The target is a NUDIX domain-containing protein from a Chloroflexota bacterium.

Target sequence: MSMRHKVLAYITRERRGRREVLVFDHRDFPEAGAQVPAGTVEPGEPVERALWREVEEESGLKPDQLRLIGKLAEAFEAEWDNLRHVFHLEAVGALPDAWTHVVQGRGEDRGMVFEYRWADLGVTLAGGQHRWLGAVTGALS

Starting minibinder sequence: MTEEQRRKLREFLRILRELIEQAEELYIEYRNSGSREGRRKAKEELKIVLRHIEIYTNNFLYENG

Structure prediction before any mutation:
Amino acid sequence: MSMRHKVLAYITRERRGRREVLVFDHRDFPEAGAQVPAGTVEPGEPVERALWREVEEESGLKPDQLRLIGKLAEAFEAEWDNLRHVFHLEAVGALPDAWTHVVQGRGEDRGMVFEYRWADLGVTLAGGQHRWLGAVTGALS
Amino acid sequence: MTEEQRRKLREFLRILRELIEQAEELYIEYRNSGSREGRRKAKEELKIVLRHIEIYTNNFLYENG
Repeated sequence: MSMRHKVLAYITRERRGRREVLVFDHRDFPEAGAQVPAGTVEPGEPVERALWREVEEESGLKPDQLRLIGKLAEAFEAEWDNLRHVFHLEAVGALPDAWTHVVQGRGEDRGMVFEYRWADLGVTLAGGQHRWLGAVTGALS
Repeated sequence: MTEEQRRKLREFLRILRELIEQAEELYIEYRNSGSREGRRKAKEELKIVLRHIEIYTNNFLYENG
């Protein structure tokens, strides 16, 4: 049994002196709750490459639209045998306030429709995805 | 078990039943479709609903386990 590696992306922007994080809702299943781009690292794939691939597949955002600030955490999720790599990315220039994206790629979420919006850093996310958001602000203070 | 925990469990089960019903309808459509494209589309939609079930179940267990 091999451990799975996963990536999770906090994509942030600053607007009117406040930092916000990019989240999405599932258009066709809003009960899933708000989430952020995340996914499984493929066999043989470098973790940072998986980060950029998942972000593009799930949001449409390309690497030149974002700047990687750093890795915030590595969290072992024993119940699912996962090691989650949590990254902080910052928007380069102006990104839309909202958009709809159909998930691309070959993953399990392919074909789902994600509706993106910006949220306060205090947002609660499904599946505990917000657990590391404090590191976006706490590490700089 | 507290009243709040019972309410959350009932809501989880209610939504899960709706998803299961959606999956059943799509499987029937998949089996009954007379065209290759109709079967392909029904199968793709079924996979998405099954993935929604997995996501919703994992969220519930994480948040309430």

All structures and binding outcomes here are computed predictions, not measurements.

## Candidate 1

The binder replacements are I15R + I48L + H52Y + Y56L. In the starting design, I15 and Y56 rest against target F29 and E31, I48 against target G111, and H52 against target F29 and M112.

Predicted affinity decreases, so the starting design remains the baseline. R15 forms a salt bridge with target E31 but leaves F29, while L56 keeps only F29. L48 shifts to target M112, and Y52 retains the histidine's partners. Elsewhere, binder Y62 loses a hydrogen bond to target R131. The new charge pair may not make up for thinner packing around F29.

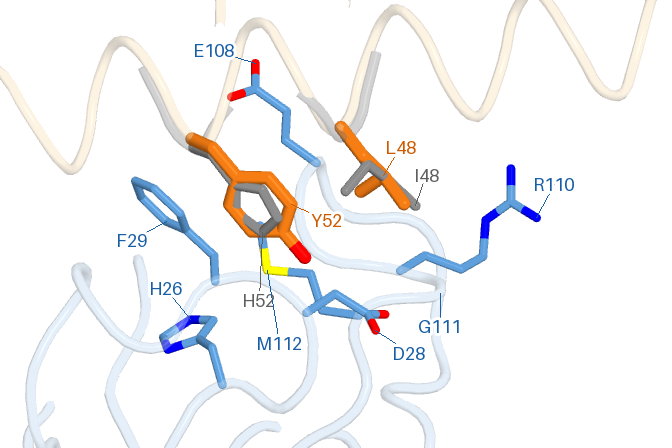
H52Y and I48L near target F29, G111 and M112, with old side chains in gray, new ones in orange and target residues in blue. Throughout, dashed lines are the polar contacts of just the one model drawn; a bond that most other predictions lack is treated as absent in the text.

## Candidate 2

Next is E11R + E44Q + H52Y + Y56F. Binder E11 and E44 have no stable target partners. On the second helix, H52 contacts target F29 and M112, and Y56 contacts target F29 and E31.

The combination is predicted to strengthen binding and becomes the baseline. Y52 adds packing and a hydrogen bond with target H26, while F56 keeps both of the tyrosine's partners. R11 only grazes target E31, and Q44 makes no lasting contact. Candidate 1 also has Y52, so any benefit from it seems to depend on context, perhaps on an aromatic ring one turn away at 56.

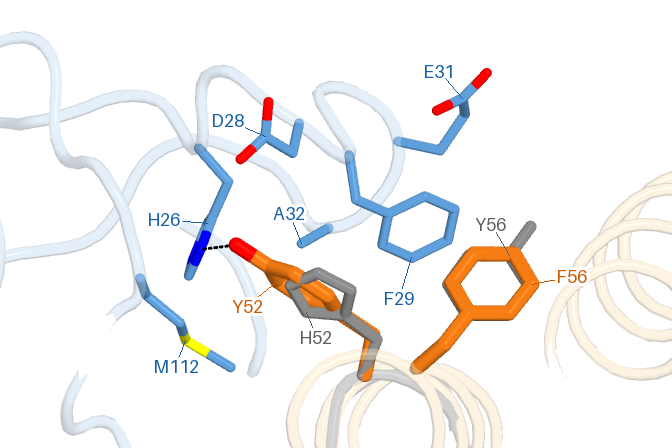
H52Y and Y56F with target H26, F29, E31 and M112.

## Candidate 3

This candidate carries R11K + I15V + R51Y + F56W. R11 brushes target E31, and I15 and F56 both meet target F29 and E31. R51 lies against target M112 and forms salt bridges with the acidic loop residues E108 and D109.

Predicted affinity is lower, and the baseline stays. Y51 touches the same loop without the salt bridges, a plausible cost. W56 keeps its partners, but K11 and V15 lose E31. Binder Y52 and E63 also lose their hydrogen bonds, although Q44 gains one to the backbone of target R110.

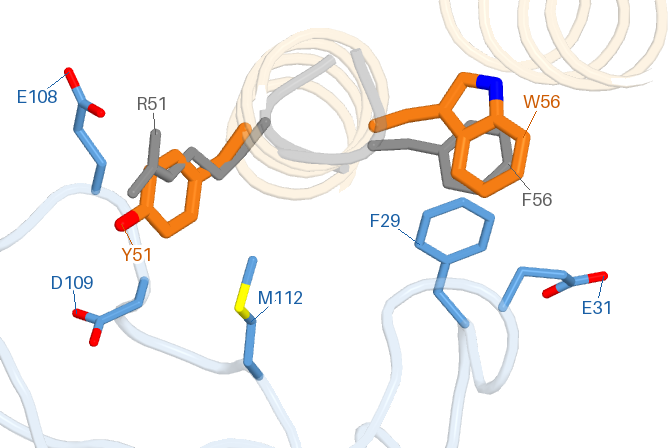
R51Y and F56W with target F29, E31, E108 and D109.

## Candidate 4

Y52Q + I55V + E63D alters the second helix. Y52 contacts target H26, F29 and M112, and I55 skims target A32, D109 and M112. E63 hydrogen-bonds to the backbone of target G127.

The set is predicted to be roughly neutral and is not kept. The binder docks differently, with Q52 against target A126 and hydrogen-bonded to the L125 and G127 backbone. V55 grazes target E31, and D63 has no stable partner. The new polar contacts may offset the lost ring, but this says little about glutamine in the original orientation.

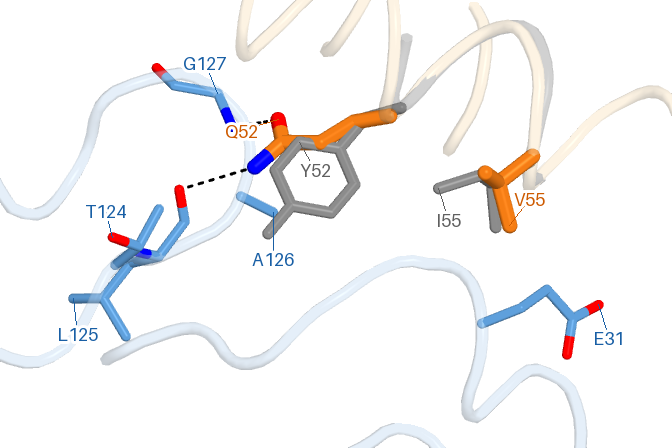
Y52Q and I55V near target E31, L125, A126 and G127, with the old binder superimposed on the new pose.

## Candidate 5

In R51E + Y52W + Y62H + E63M, the outgoing R51 pairs with target E108 and D109, Y52 bonds to target H26, and E63 to target G127. Y62 lies over target G127 and G128 and hydrogen-bonds to R131.

Predicted affinity decreases sharply. No reliable complex emerges, so the new contacts are unknown. Glutamate at 51 would face two acidic side chains, making repulsion one likely contributor.

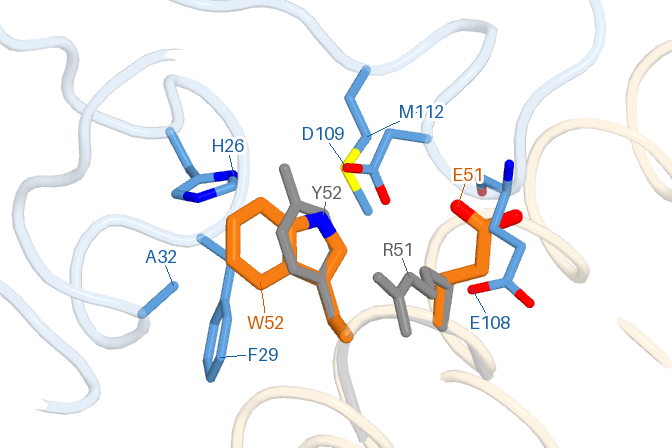
Y52W and R51E, overlaid on the baseline pose, near target H26, F29, E108 and D109.

## Candidate 6

Here the replacements are I15R + R51I + Y52H + Y62L. I15 and Y52 share target F29, R51 engages the target's acidic loop, and Y62 covers target G127, G128 and R131.

These are predicted to be strongly deleterious, and the binder cannot be placed with confidence. Removing two tyrosines and the salt-bridging arginine may weaken several anchors at once.

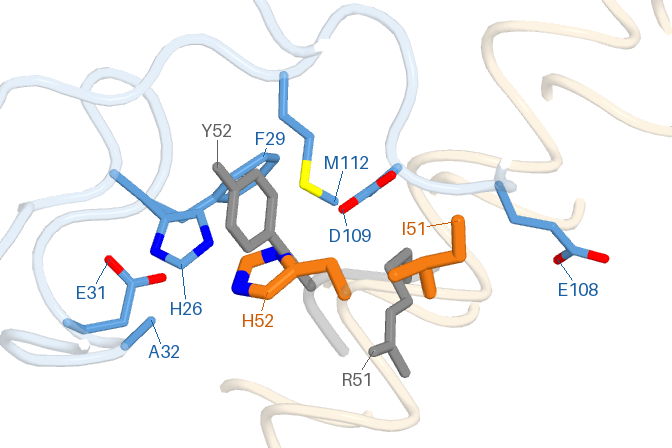
Y52H and R51I with target H26, F29, E108 and D109.

## Candidate 7

F56L + N59E + E63Q follows one face of the second helix. F56 contacts target F29 and E31. N59 touches target A126 and bonds to the A32 backbone, while E63 bonds to target G127.

Predicted affinity is much lower. L56 meets target E31 and A32, E59 keeps A126 and bonds to the G127 backbone, and Q63 has no lasting contact. Both position 56 and binder I15 lose target F29, suggesting that poorer burial of this ring is part of the cost.

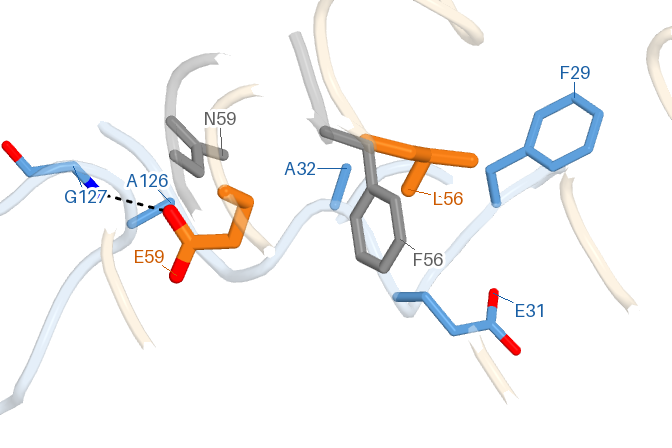
N59E and F56L with target F29, A32, A126 and G127.

## Candidate 8

Y52E + F56Y + Y62H changes three aromatic residues. Y52 and F56 both lean on target F29, while Y62 rests on the target glycines G127 and G128.

The changes are predicted to weaken binding greatly, leaving no trustworthy arrangement to inspect. Glutamate at 52 would put a charge beside target F29 and M112, where shedding its bound water is probably costly.

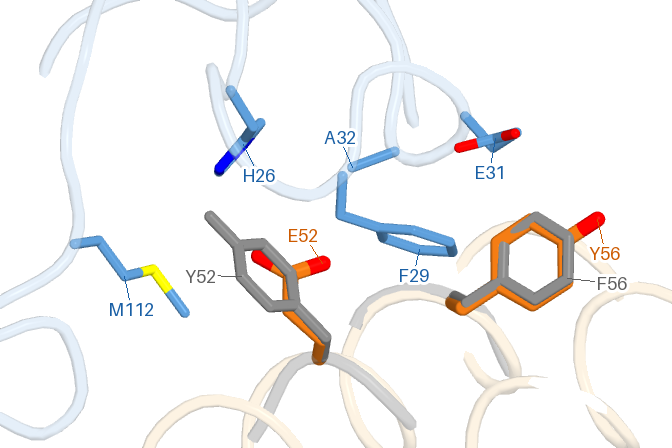
Y52E and F56Y, placed on the baseline pose, near target H26, F29 and M112.

## Candidate 9

The next set is I48H + I55V + F56Q. I48 sits against target G111 and M112, I55 makes only glancing contacts, and F56 meets target F29 and E31.

Predicted affinity decreases substantially, and the docking is uncertain. Histidine and glutamine are more polar than the residues they replace, so they may cover target M112 and F29 poorly.

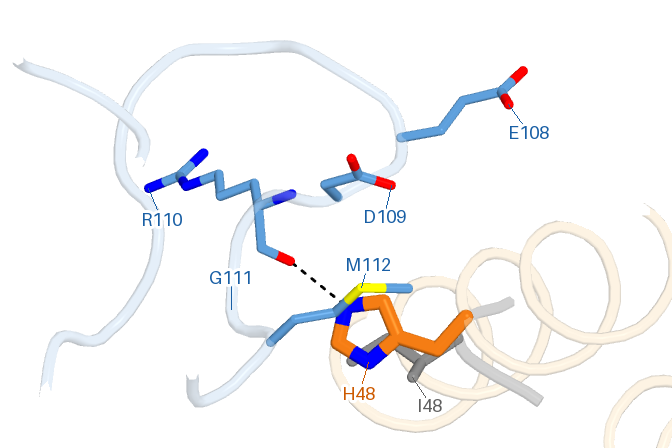
I48H beside the target loop from E108 to M112.

## Candidate 10

This one combines I48M + R51T + N59D + E63M. I48 and R51 contact the target loop around M112. N59 and E63 hydrogen-bond to the target backbone at A32 and G127, respectively.

Predicted affinity is far lower, with no dependable model of the complex. Threonine cannot supply arginine's salt bridges, and aspartate lacks asparagine's side-chain hydrogen-bond donor. Either loss could matter.

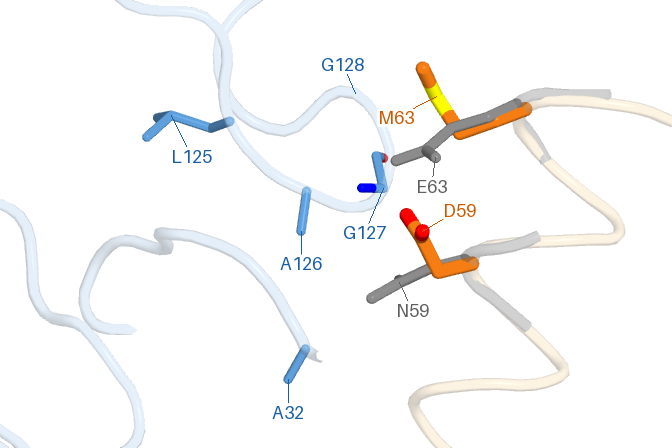
N59D and E63M, superimposed on the baseline pose, near target A32, A126 and G127.

## Candidate 11

R51K + F56Q + N59D + E63A replaces the binder residues that contact target E108 and D109, F29 and E31, A32 and A126, and G127, respectively.

The combination is predicted to be highly deleterious, and its binding geometry is unresolved. Keeping a positive charge at 51 is apparently not enough when the ring at 56 and two hydrogen-bonding residues also change.

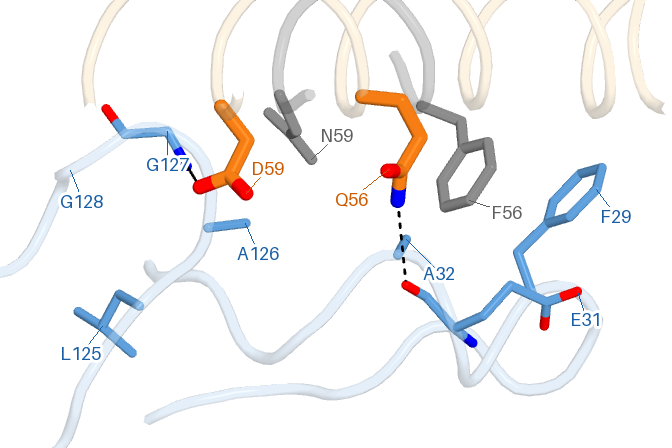
N59D and F56Q with target F29, E31, A32 and G127.

## Candidate 12

In Q44R + R51L + F56V + Y62V, only Q44 starts without a stable contact. R51 pairs with target E108 and D109, F56 meets target F29 and E31, and Y62 spans target G127, G128 and R131.

Predicted affinity decreases markedly. R44 finds no partner, and L51 touches target D109 and M112 without salt bridges. V56 keeps only F29 and V62 only G127. Although binder N59 gains a bond to the G127 backbone, the smaller side chains probably give up too much packing and charge pairing.

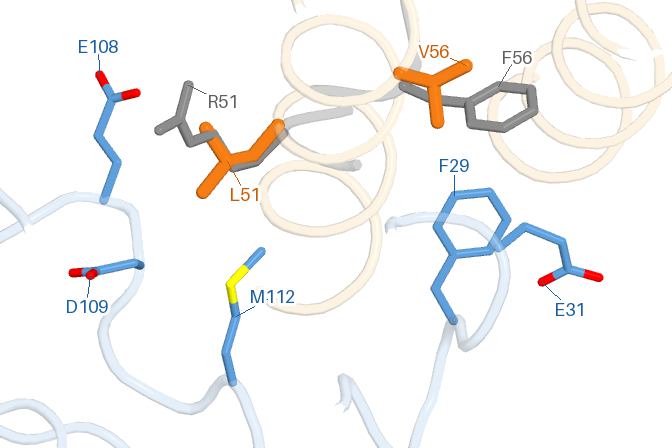
R51L and F56V with target F29, E108, D109 and M112.

## Candidate 13

L19E + F56L + Y62K involves both helices. L19, on the first, joins F56 against target F29, while Y62 contacts target G127, G128 and R131.

This is predicted to weaken binding severely, and no convincing placement is found. Plausible penalties include a carboxylate beside the nonpolar target F29 and a lysine near the positively charged target R131.

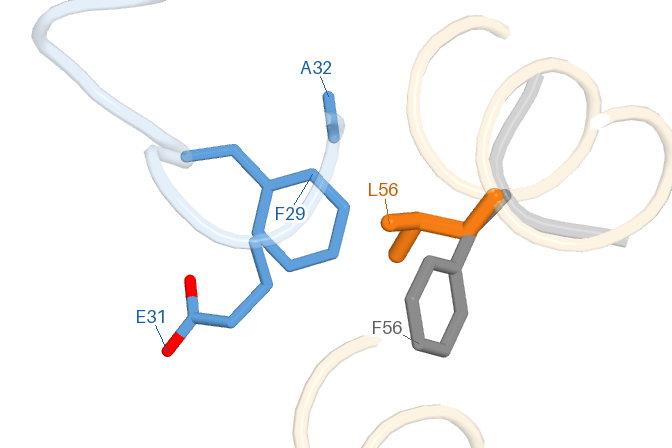
F56L, overlaid on the baseline pose, with target F29, E31 and A32.

## Candidate 14

Now the set is L19M + I48A + Y62M + E63Q. L19 touches target F29, I48 touches target G111 and M112, and Y62 and E63 both engage the target loop at G127.

Predicted affinity is much lower, and the model is too uncertain to assign contacts. Alanine likely leaves a gap at 48, while flexible methionine may substitute poorly for a flat ring lying on glycines.

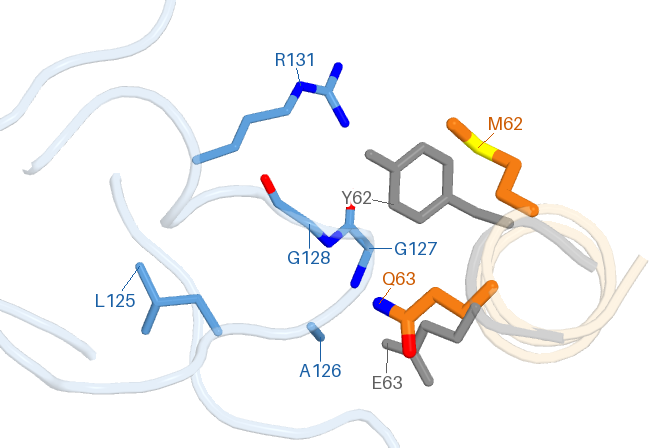
Y62M and E63Q, placed on the baseline pose, near target G127, G128 and R131.

## Candidate 15

The replacements are E25R + K41R + E63Y. Binder E25 and K41 make no stable target contact. E63, near the binder's C-terminus, hydrogen-bonds to the backbone of target G127.

Predicted affinity increases, making this the new baseline. Y63 lies against target T124 and bonds to the L125 backbone. Binder N59 switches its hydrogen bond from target A32 to G127, and I15 loses target E31. Tyrosine, offering both a packing surface and a hydroxyl, is the likeliest contributor. Neither arginine has a lasting target contact, but effects on charge or helix stability cannot be excluded.

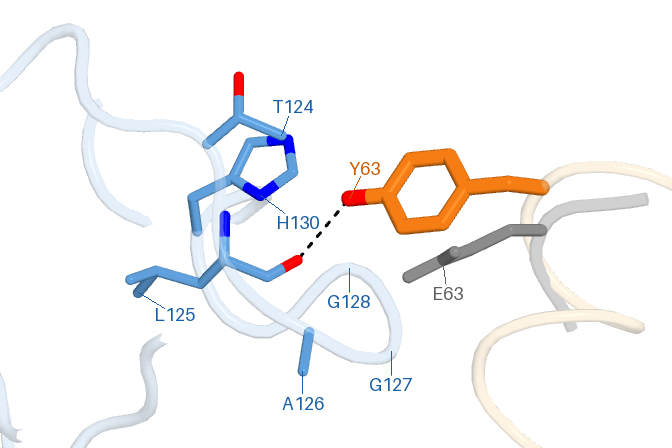
E63Y with target T124, L125, A126 and G127.

## Candidate 16

Q44E + Y52H + F56Y + Y63E restores four starting residues. In the current baseline, Q44 bonds to the backbone of target R110, and Y52 contacts target H26, F29, A32 and M112. F56 meets target F29 and E31, and Y63 meets target T124 and L125.

The reversal is predicted to be strongly deleterious and is dropped. E44 loses R110, H52 loses H26 and A32, and E63 returns to G127, while Y56 keeps the same partners. Several starting contacts reappear, including the bond from N59 to target A32. The result supports the four baseline residues as a group without separating their contributions.

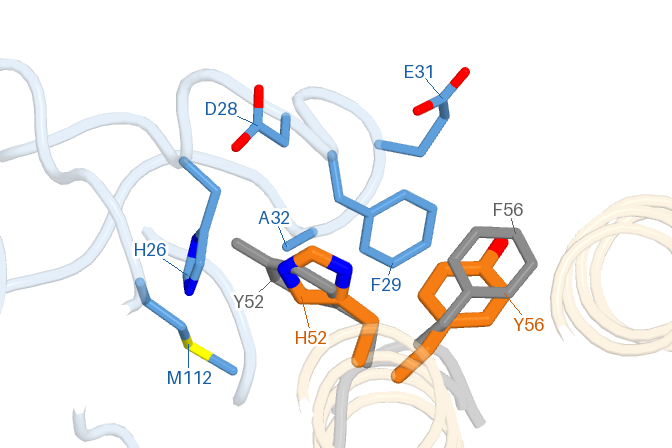
Y52H and F56Y with target H26, F29, E31 and M112.

## Candidate 17

With L19Y + I48Y + Y62L, the contacts at issue are L19 on target F29, I48 on target G111 and M112, and Y62 on target G127 and G128.

Predicted affinity decreases steeply, and the binder has no well-defined position. The new tyrosines may crowd sites suited to smaller side chains, while leucine may cover the glycines less well.

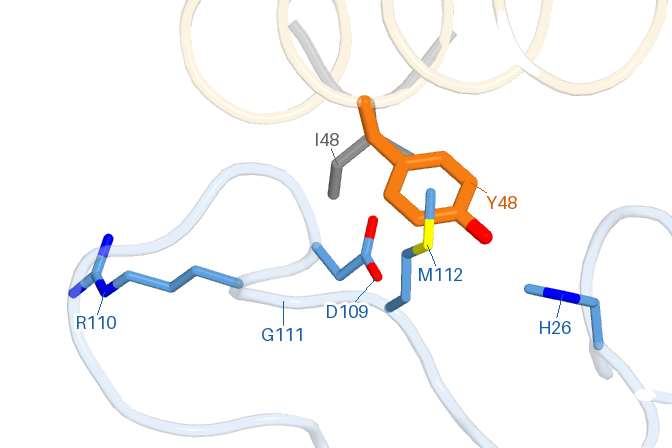
I48Y, superimposed on the baseline pose, near target R110, G111 and M112.

## Candidate 18

This candidate has R51K + Y52S + N59T. R51 pairs with target E108 and D109, Y52 bonds to target H26 amid F29, A32 and M112, and N59 contacts target A126 and G127.

The set is predicted to weaken binding considerably, with no reliable structure to explain why. Serine would remove most of the packing at 52, and lysine and threonine may not reproduce the original polar geometry.

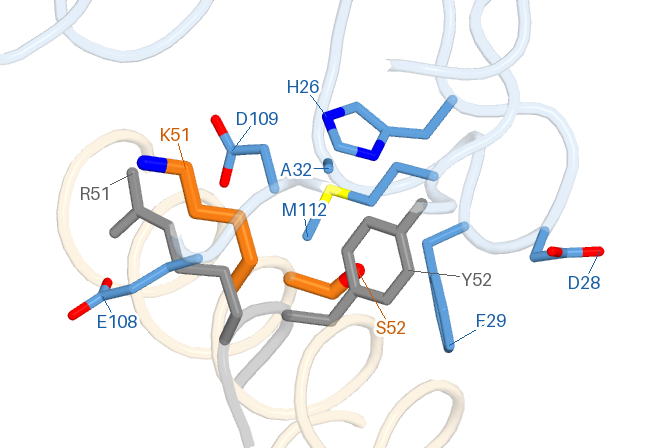
R51K and Y52S with target H26, F29, E108 and D109.

## Candidate 19

In L19I + Y52F + N59W, the outgoing L19 and Y52 share target F29, with Y52 also hydrogen-bonded to target H26. N59 touches target A126 and bonds to the G127 backbone.

Predicted affinity is far lower, and the new contacts cannot be established. Phenylalanine lacks the hydroxyl for the H26 bond, but a bulky tryptophan against the target backbone could equally be responsible.

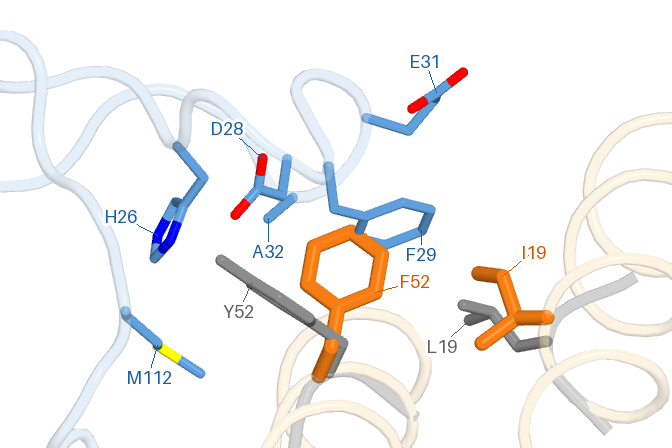
Y52F and L19I, overlaid on the baseline pose, near target H26, F29 and M112.

## The final design and what the predictions favor

Candidate 15 is the best design overall, carrying E11R + E25R + K41R + E44Q + H52Y + Y56F + E63Y. Its predicted affinity is much higher than the starting design's, and its interface is modelled with confidence.

Final sequence: MTEEQRRKLRRFLRILRELIEQAERLYIEYRNSGSREGRRRAKQELKIVLRYIEIFTNNFLYYNG

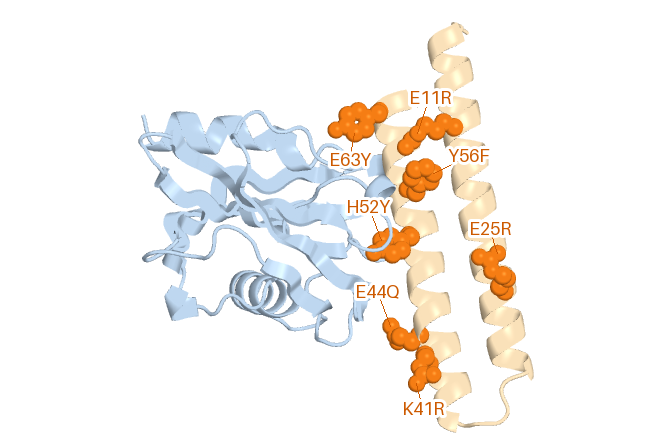
The final complex, with the target in pale blue, the binder in pale orange and side chains that differ from the start as orange spheres.

Every candidate changes several residues, so preferences at single positions are inferences. The predictions favor a nonpolar cluster around target F29, with aliphatic I15 and L19 from the binder's first helix and aromatic Y52 and F56 from the second. Tyrosine suits 52 because it can also hydrogen-bond to target H26. Nearby, binder I55 covers target A32.

Along the target's E108 to M112 loop, they favor arginine at 51 for salt bridges, a medium-sized hydrophobic residue like I48, and glutamine at 44 to reach the backbone. Along the target's T124 to G128 loop, they favor a small amide at 59, a flat tyrosine ring over the glycines at 62, and a tyrosine at 63 that both packs and hydrogen-bonds.

The changes to avoid, judging by predicted affinity, are those that remove the salt bridges at 51, put charges or smaller side chains against target F29, give up the ring at 56 or 62, or add much bulk at 19, 48 or 59.